The target is a UBP-type domain-containing protein from a Chloroflexota bacterium.

Target sequence: MQATCSHLDQISPDRPVPQDVCPTCVAIGSSWVHLRQCLTCGATNCCDSSPNRHATKHFQESRHPIMQTLEEGEDWAWCFVERLTMEPQDGTFQVVDPFFEAGLWYARQAIDDGGSVPFPAGAATGDGFPLALWESTYRGRHRAGTLDPDQVAELEALPGWTW

Starting minibinder sequence: MKDSIKNQIFEVIEKDGEPYLKITYERNGKEKVDEFKLGNIVKHGMEELGLMEFSPDMNYFLLLAMRAIKEYEKRKAQ

Modelled complex:
Amino acid sequence: MQATCSHLDQISPDRPVPQDVCPTCVAIGSSWVHLRQCLTCGATNCCDSSPNRHATKHFQESRHPIMQTLEEGEDWAWCFVERLTMEPQDGTFQVVDPFFEAGLWYARQAIDDGGSVPFPAGAATGDGFPLALWESTYRGRHRAGTLDPDQVAELEALPGWTW
Amino acid sequence: MKDSIKNQIFEVIEKDGEPYLKITYERNGKEKVDEFKLGNIVKHGMEELGLMEFSPDMNYFLLLAMRAIKEYEKRKAQ
Repeated sequence: MQATCSHLDQISPDRPVPQDVCPTCVAIGSSWVHLRQCLTCGATNCCDSSPNRHATKHFQESRHPIMQTLEEGEDWAWCFVERLTMEPQDGTFQVVDPFFEAGLWYARQAIDDGGSVPFPAGAATGDGFPLALWESTYRGRHRAGTLDPDQVAELEALPGWTW
Repeated sequence: MKDSIKNQIFEVIEKDGEPYLKITYERNGKEKVDEFKLGNIVKHGMEELGLMEFSPDMNYFLLLAMRAIKEYEKRKAQ
């Protein structure tokens, strides 16, 4: 996983002020749940939880890679090309990986309960978290040379972890 | 027309010694409370969208959940 998105240069600082509606939804008499702004052209569009998913359609049509949420109390962006969630930090965006964090939390518990890495094929927690698939995902990134060094260090700190 | 969901608060509570995610929010002016285990949500997302295909909204939900879990772990260590 890259520490930064490679599409940040397509963010325009001169974007129009976002709207408080999805204009495409208004034009067709439809509804939306949450709003997003394209960070290249400034278009306001509805989210993927909305019936029409206009932000995703905007990406499909324009190929503008990055959108941000317009919801009060939220502060995140998404790169459609790399499929990365990012948070603003120091005037730019930092990539975040909550799936890695969730699996690490579960892996620690499984090991504390007597389990060992590598987890057996198909291993999952009682509430269904996919431990084996999670482990395989990040081992695969390590083999490909794309695993973030901080994630390497966290995995290596797990008791019994080897590559 | 807006389908109003707002003021989402994520916290961890214990039920019979096990941590659950508690989500308090307003939907169309009414307060709602839901309680889940994190793995159930991840499994559901994988079955419907595939692991490699998490939507932006699902990924942000998971981010908020992990923030709440980290705060819970900090409080336990004090």

All structures and binding effects described here were computed, so experiments might tell a different story.

## Trial 1: K2V/P56F/R67Y

K2V/P56F/R67Y was predicted to diminish binding, so the starting design remained the template. The binder's Lys2 had rested against target Trp32, whereas valine found no lasting partner. In the binder's second helix, Phe56 kept proline's contacts with target Met67, Trp76 and Trp78 and added Asp48. Tyr67 replaced arginine's salt bridge to target Glu87 with a hydrogen bond. Losing that charge pair may have mattered, but the changes were not separated.

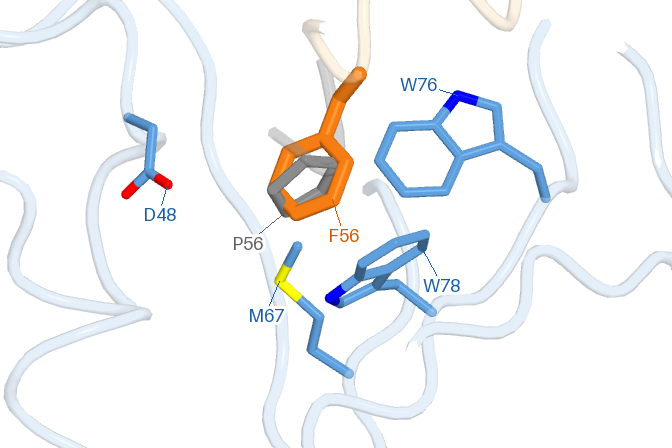
P56F among target Asp48, Met67, Trp76 and Trp78, with the old side chain gray, the new one orange and target residues blue. Each close-up shows one of several predicted models, with close polar atoms joined by dashes; the text counts only contacts that most of the models share.

## Trial 2: P56E/D57E

Predicted binding was diminished by P56E/D57E, and the template stayed. Binder Glu57 preserved aspartate's salt bridge to target Arg36 but lost its hydrogen bonds to Ser49. Glu56 also reached Arg36 and hydrogen-bonded to the backbone of target Asp48. However, it placed a negative charge near that acidic residue and against Met67, Trp76 and Trp78, a hydrophobic patch that probably suited proline better.

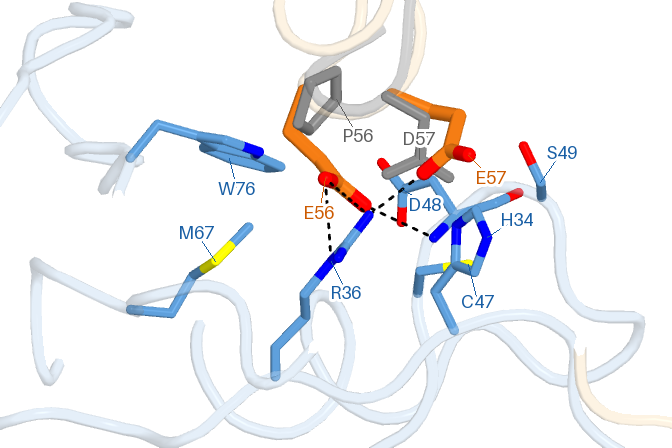
P56E/D57E near target Arg36, Asp48, Ser49, Met67 and Trp76.

## Trial 3: M46I/M66P

M46I/M66P was predicted to diminish binding sharply and was dropped. Met46, in the binder's first helix, had lain against target Pro130 and Leu133; isoleucine held neither. In the second helix, Pro66 kept methionine's contacts with target Pro98 and Glu101 but lost Ala102. Proline lacks a backbone amide hydrogen, so it may also have strained the helix.

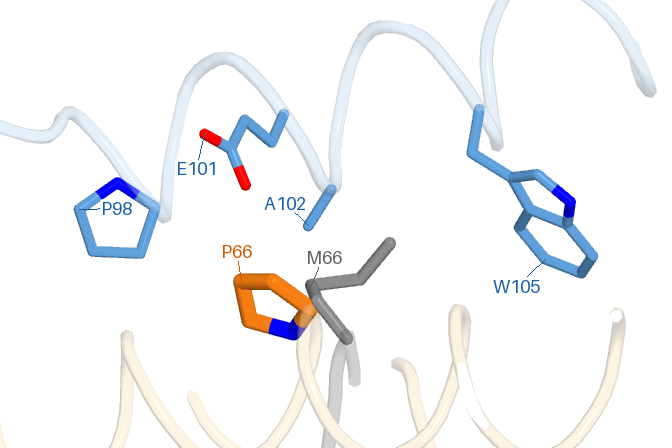
M66P beside target Pro98, Glu101, Ala102 and Trp105.

## Trial 4: L38Y/G39D

With L38Y/G39D, predicted binding was essentially unchanged, and the template was retained. In this binder loop, Tyr38 kept leucine's contact with target Trp105 but lost Tyr106. Asp39 gave up glycine's backbone hydrogen bonds to target Tyr106 and Asp127. The binder settled differently, bringing its Ile41 against Trp105 and into a backbone hydrogen bond with Asp127, which perhaps offset the losses.

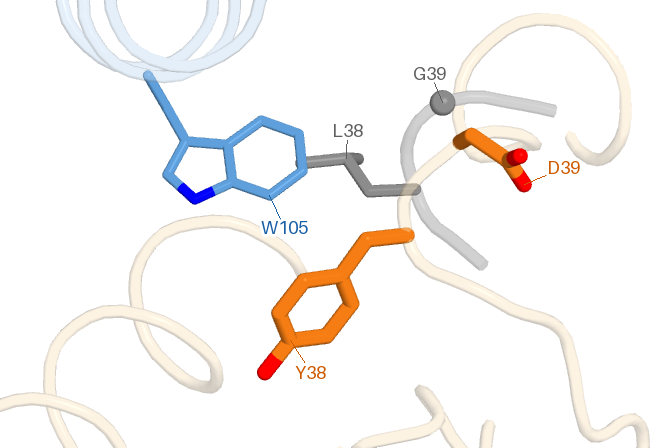
L38Y/G39D near target Trp105, with the old binder overlaid on the new pose.

## Trial 5: D3K/M66P

A large drop in predicted binding followed D3K/M66P, which was discarded. The binder's Asp3 had shared a backbone hydrogen bond with target Trp32, while lysine only grazed Trp32 and Glu71. Pro66 retained just target Glu101. Both designs containing M66P had fared badly, casting suspicion on the proline, although it was never tested alone.

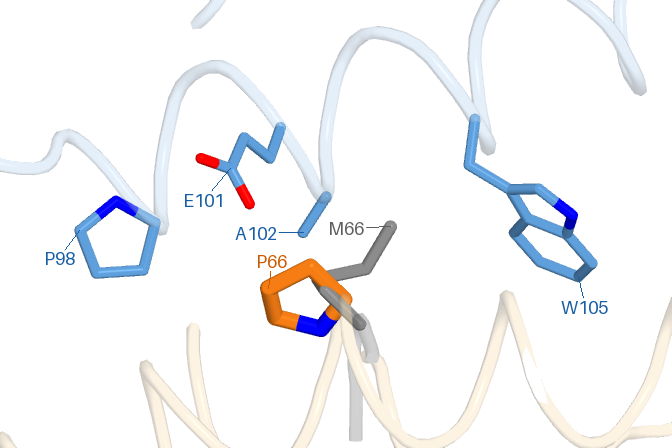
M66P facing target Pro98, Glu101, Ala102 and Trp105.

## Trial 6: D57Y

On its own, D57Y was predicted to diminish binding greatly, leaving the template in place. The binder's Asp57 had formed a salt bridge with target Arg36 and hydrogen bonds to the side chain and backbone of Ser49. Tyrosine, bulky and uncharged, merely brushed Ser49. This isolated change suggested that the site favored a carboxylate.

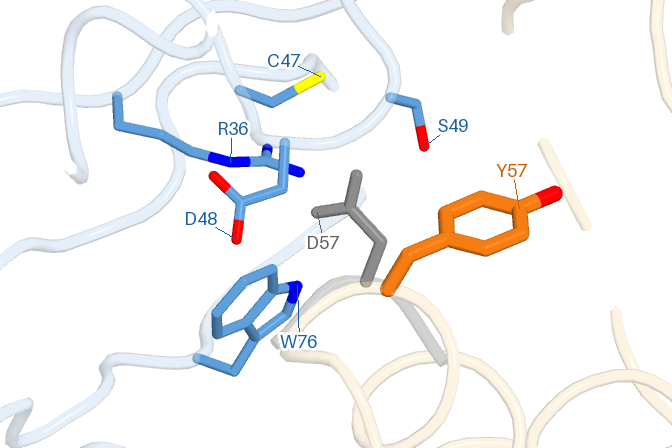
D57Y near target Arg36, Asp48 and Ser49.

## Trial 7: L38P/G39K

L38P/G39K was predicted to boost binding, and both changes entered the template. Binder Pro38 kept leucine's contact with target Trp105 but not Tyr106, and Lys39 lost glycine's backbone hydrogen bonds. The binder repositioned so that the backbone of its Ile41, Val42 and Lys43 hydrogen-bonded to target Asp127. The first turn of a helix exposes amide groups that suit an aspartate, so this arrangement plausibly mattered more than either new side chain's own contacts.

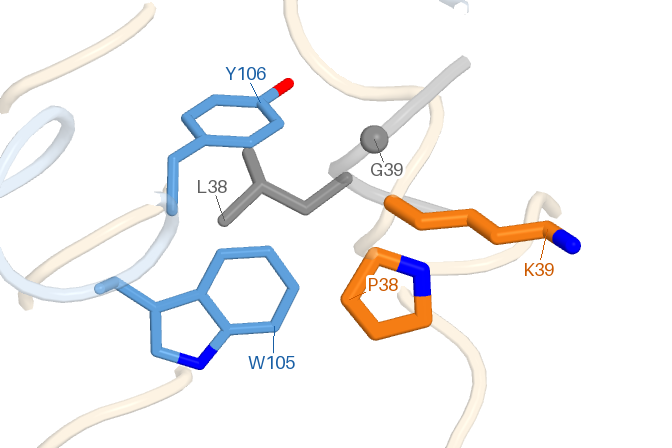
L38P/G39K beside target Trp105 and Tyr106, with the old binder overlaid on the new pose.

## Trial 8: F54V/R67E

The prediction for F54V/R67E was severely diminished binding, so neither change was kept. The binder's loop residue Phe54 had covered target Phe99, Pro130 and Leu133, with a backbone hydrogen bond to Arg83. The smaller valine made only glancing contact with Arg83. Meanwhile, binder Glu67 turned the salt bridge with target Glu87 into an encounter between negative charges. Either could have been costly.

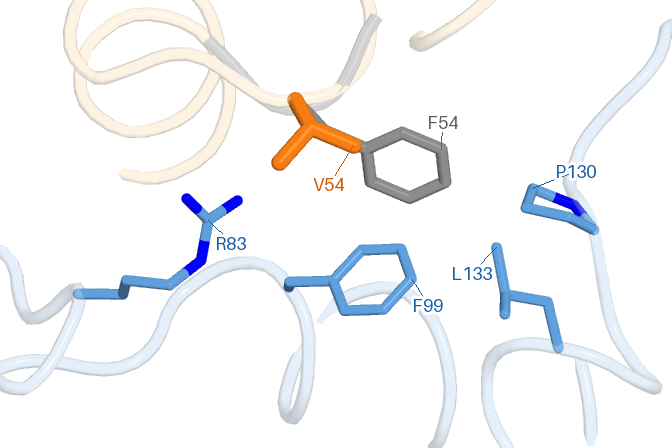
F54V among target Arg83, Phe99, Pro130 and Leu133.

## Trial 9: M66V

M66V was predicted to diminish binding and was set aside. In the template, binder Met66 lay along target Glu101, Ala102 and Trp105; valine no longer reached Glu101. Binder Phe54 and Pro56 also lost contacts. Like proline, valine is shorter than methionine and less comfortable in a helix, suggesting that this position needed both reach and helical compatibility.

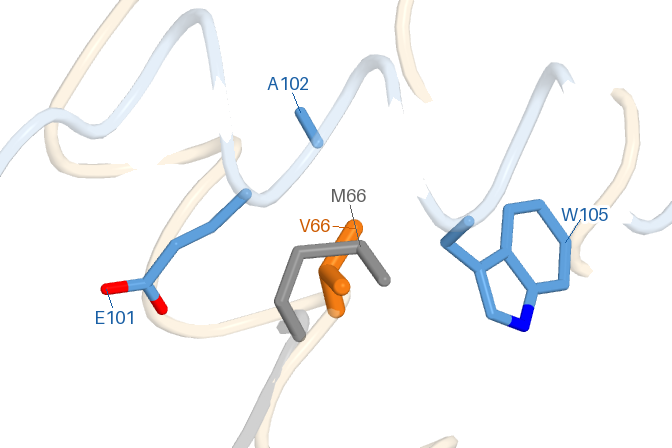
M66V against target Glu101, Ala102 and Trp105.

## Trial 10: I41M

A boost in predicted binding came with I41M, which joined the template. At the start of the binder's first helix, Ile41 had offered only its backbone hydrogen bond to target Asp127. Methionine preserved that bond and also nestled against target Trp105 and Tyr106. Its longer, flexible side chain apparently reached aromatic surface that isoleucine had left uncovered.

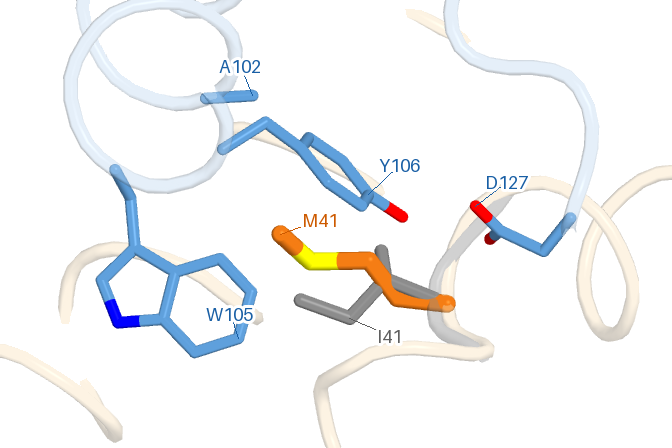
I41M near target Ala102, Trp105, Tyr106 and Asp127.

## Trial 11: K43Y/D57E/N59G

Together, K43Y/D57E/N59G were predicted to boost binding, and all three were carried forward. Binder Tyr43 engaged target Asp127 much as lysine had. Glu57 kept the salt bridge to target Arg36 and added a hydrogen bond to the backbone of Asp48, despite approaching its negative charge. Gly59 lost asparagine's hydrogen bond to target Thr85 and contact with Pro98. Elsewhere, binder Lys6 gained a salt bridge to target Glu71. No single change could be credited, particularly as D57E had also appeared in the weaker-ranked design of trial 2.

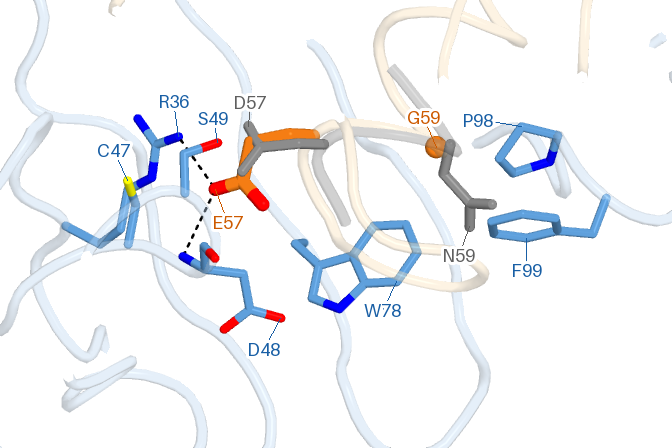
D57E/N59G near target Arg36, Asp48, Trp78, Pro98 and Phe99.

## Trial 12: E57Q/Y60L/I69Y

E57Q/Y60L/I69Y was predicted to diminish binding substantially, and the template stood. In the binder's second helix, Leu60 still touched target Trp76 and Tyr69 still touched Trp105. Gln57 stayed against target Asp48 but lost the hydrogen bond there and the salt bridge to Arg36. The binder's Lys6 also parted from target Glu71. Neutralizing position 57 was a plausible cause, though not an isolated one.

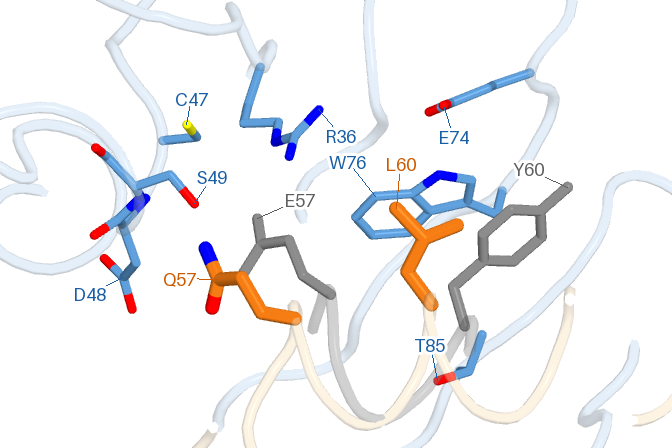
E57Q/Y60L near target Arg36, Asp48, Glu74 and Trp76.

## Trial 13: N7F

N7F left predicted binding about level and was not adopted. The binder's loop residue Asn7 had made a backbone hydrogen bond to target Glu74, which phenylalanine only skimmed. Neighboring Lys6 exchanged its salt bridge with target Glu71 for a hydrogen bond to the backbone of Glu72. This loop seemed able to tolerate some rearrangement.

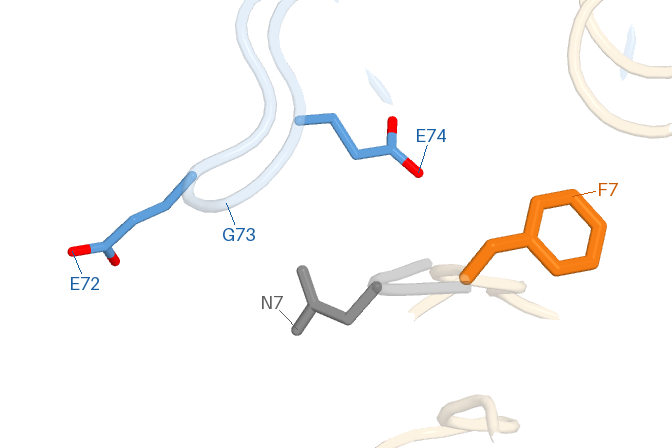
N7F beside target Glu72, Gly73 and Glu74.

## Trial 14: K6Y/E57R

For K6Y/E57R, binding was predicted to diminish steeply, so the template was kept. The complex could not be modelled reliably, leaving the new contacts unknown. Binder Lys6 had touched target His34 and paired with Glu71, while Glu57 had paired with Arg36. Tyrosine removed one charge and arginine reversed the other, possibly causing repulsion from Arg36.

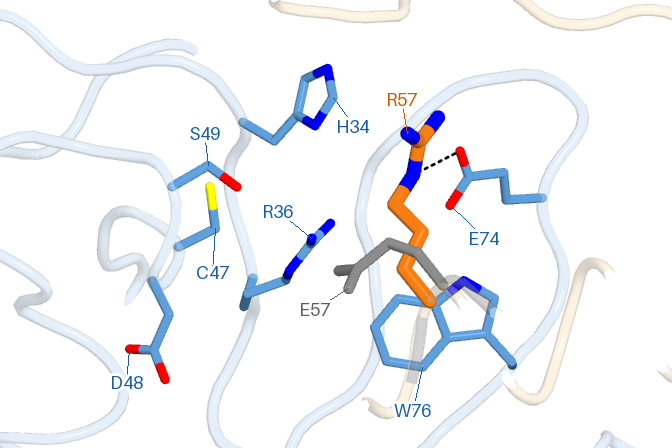
E57R near target His34, Arg36, Asp48 and Ser49.

## Trial 15: E53M

Predicted binding scarcely moved with E53M, and the template went unaltered. The binder's loop residue Glu53 had hardly reached target Pro130, whereas methionine contacted Phe99, Phe129 and Pro130. Adjacent Met52 lost contact with target Asp48, but the contacts did not clearly explain why the added hydrophobic burial brought no gain.

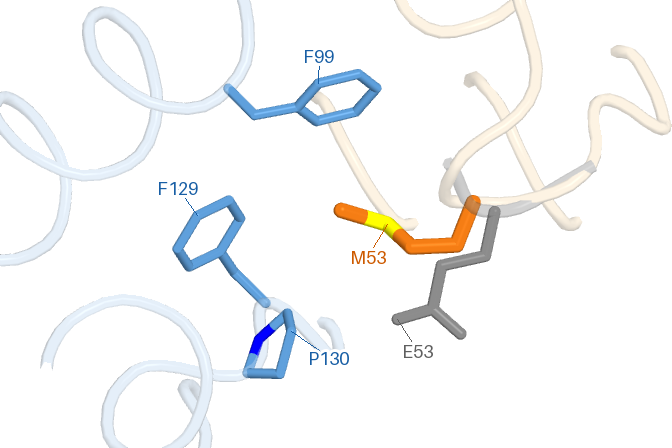
E53M against target Phe99, Phe129 and Pro130.

## The resulting design

The best design came from trial 11 and carried L38P/G39K/I41M/K43Y/D57E/N59G. It was predicted to bind far better than the starting design, with a confidently modelled interface.

Final sequence: MKDSIKNQIFEVIEKDGEPYLKITYERNGKEKVDEFKPKNMVYHGMEELGLMEFSPEMGYFLLLAMRAIKEYEKRKAQ

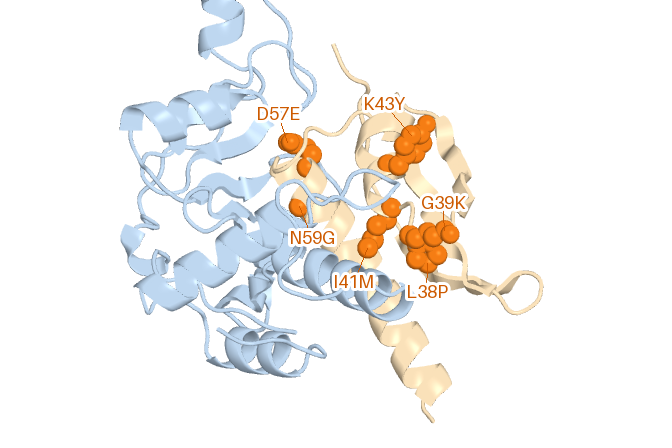
The whole final complex, with the target pale blue, the binder pale orange and side chains that differ from the start as orange spheres.

The predictions favored an acidic residue at binder position 57, facing target Arg36, and a helix start at binder positions 41 to 43 presenting its backbone to target Asp127. They also favored methionine at binder positions 41 and 66, reaching the target helix around Trp105. With less direct evidence, they supported binder Phe54 over target Phe99 and Leu133, Pro56 against target Met67, Trp76 and Trp78, and Arg67 opposite target Glu87.

The choices to avoid, according to the predictions, were a neutral or positive residue at binder position 57 and valine or proline at 66. Shrinking the binder's Phe54, replacing its Pro56 or removing the positive charge of its Arg67 also looked unfavorable, although those changes were tested only in combination.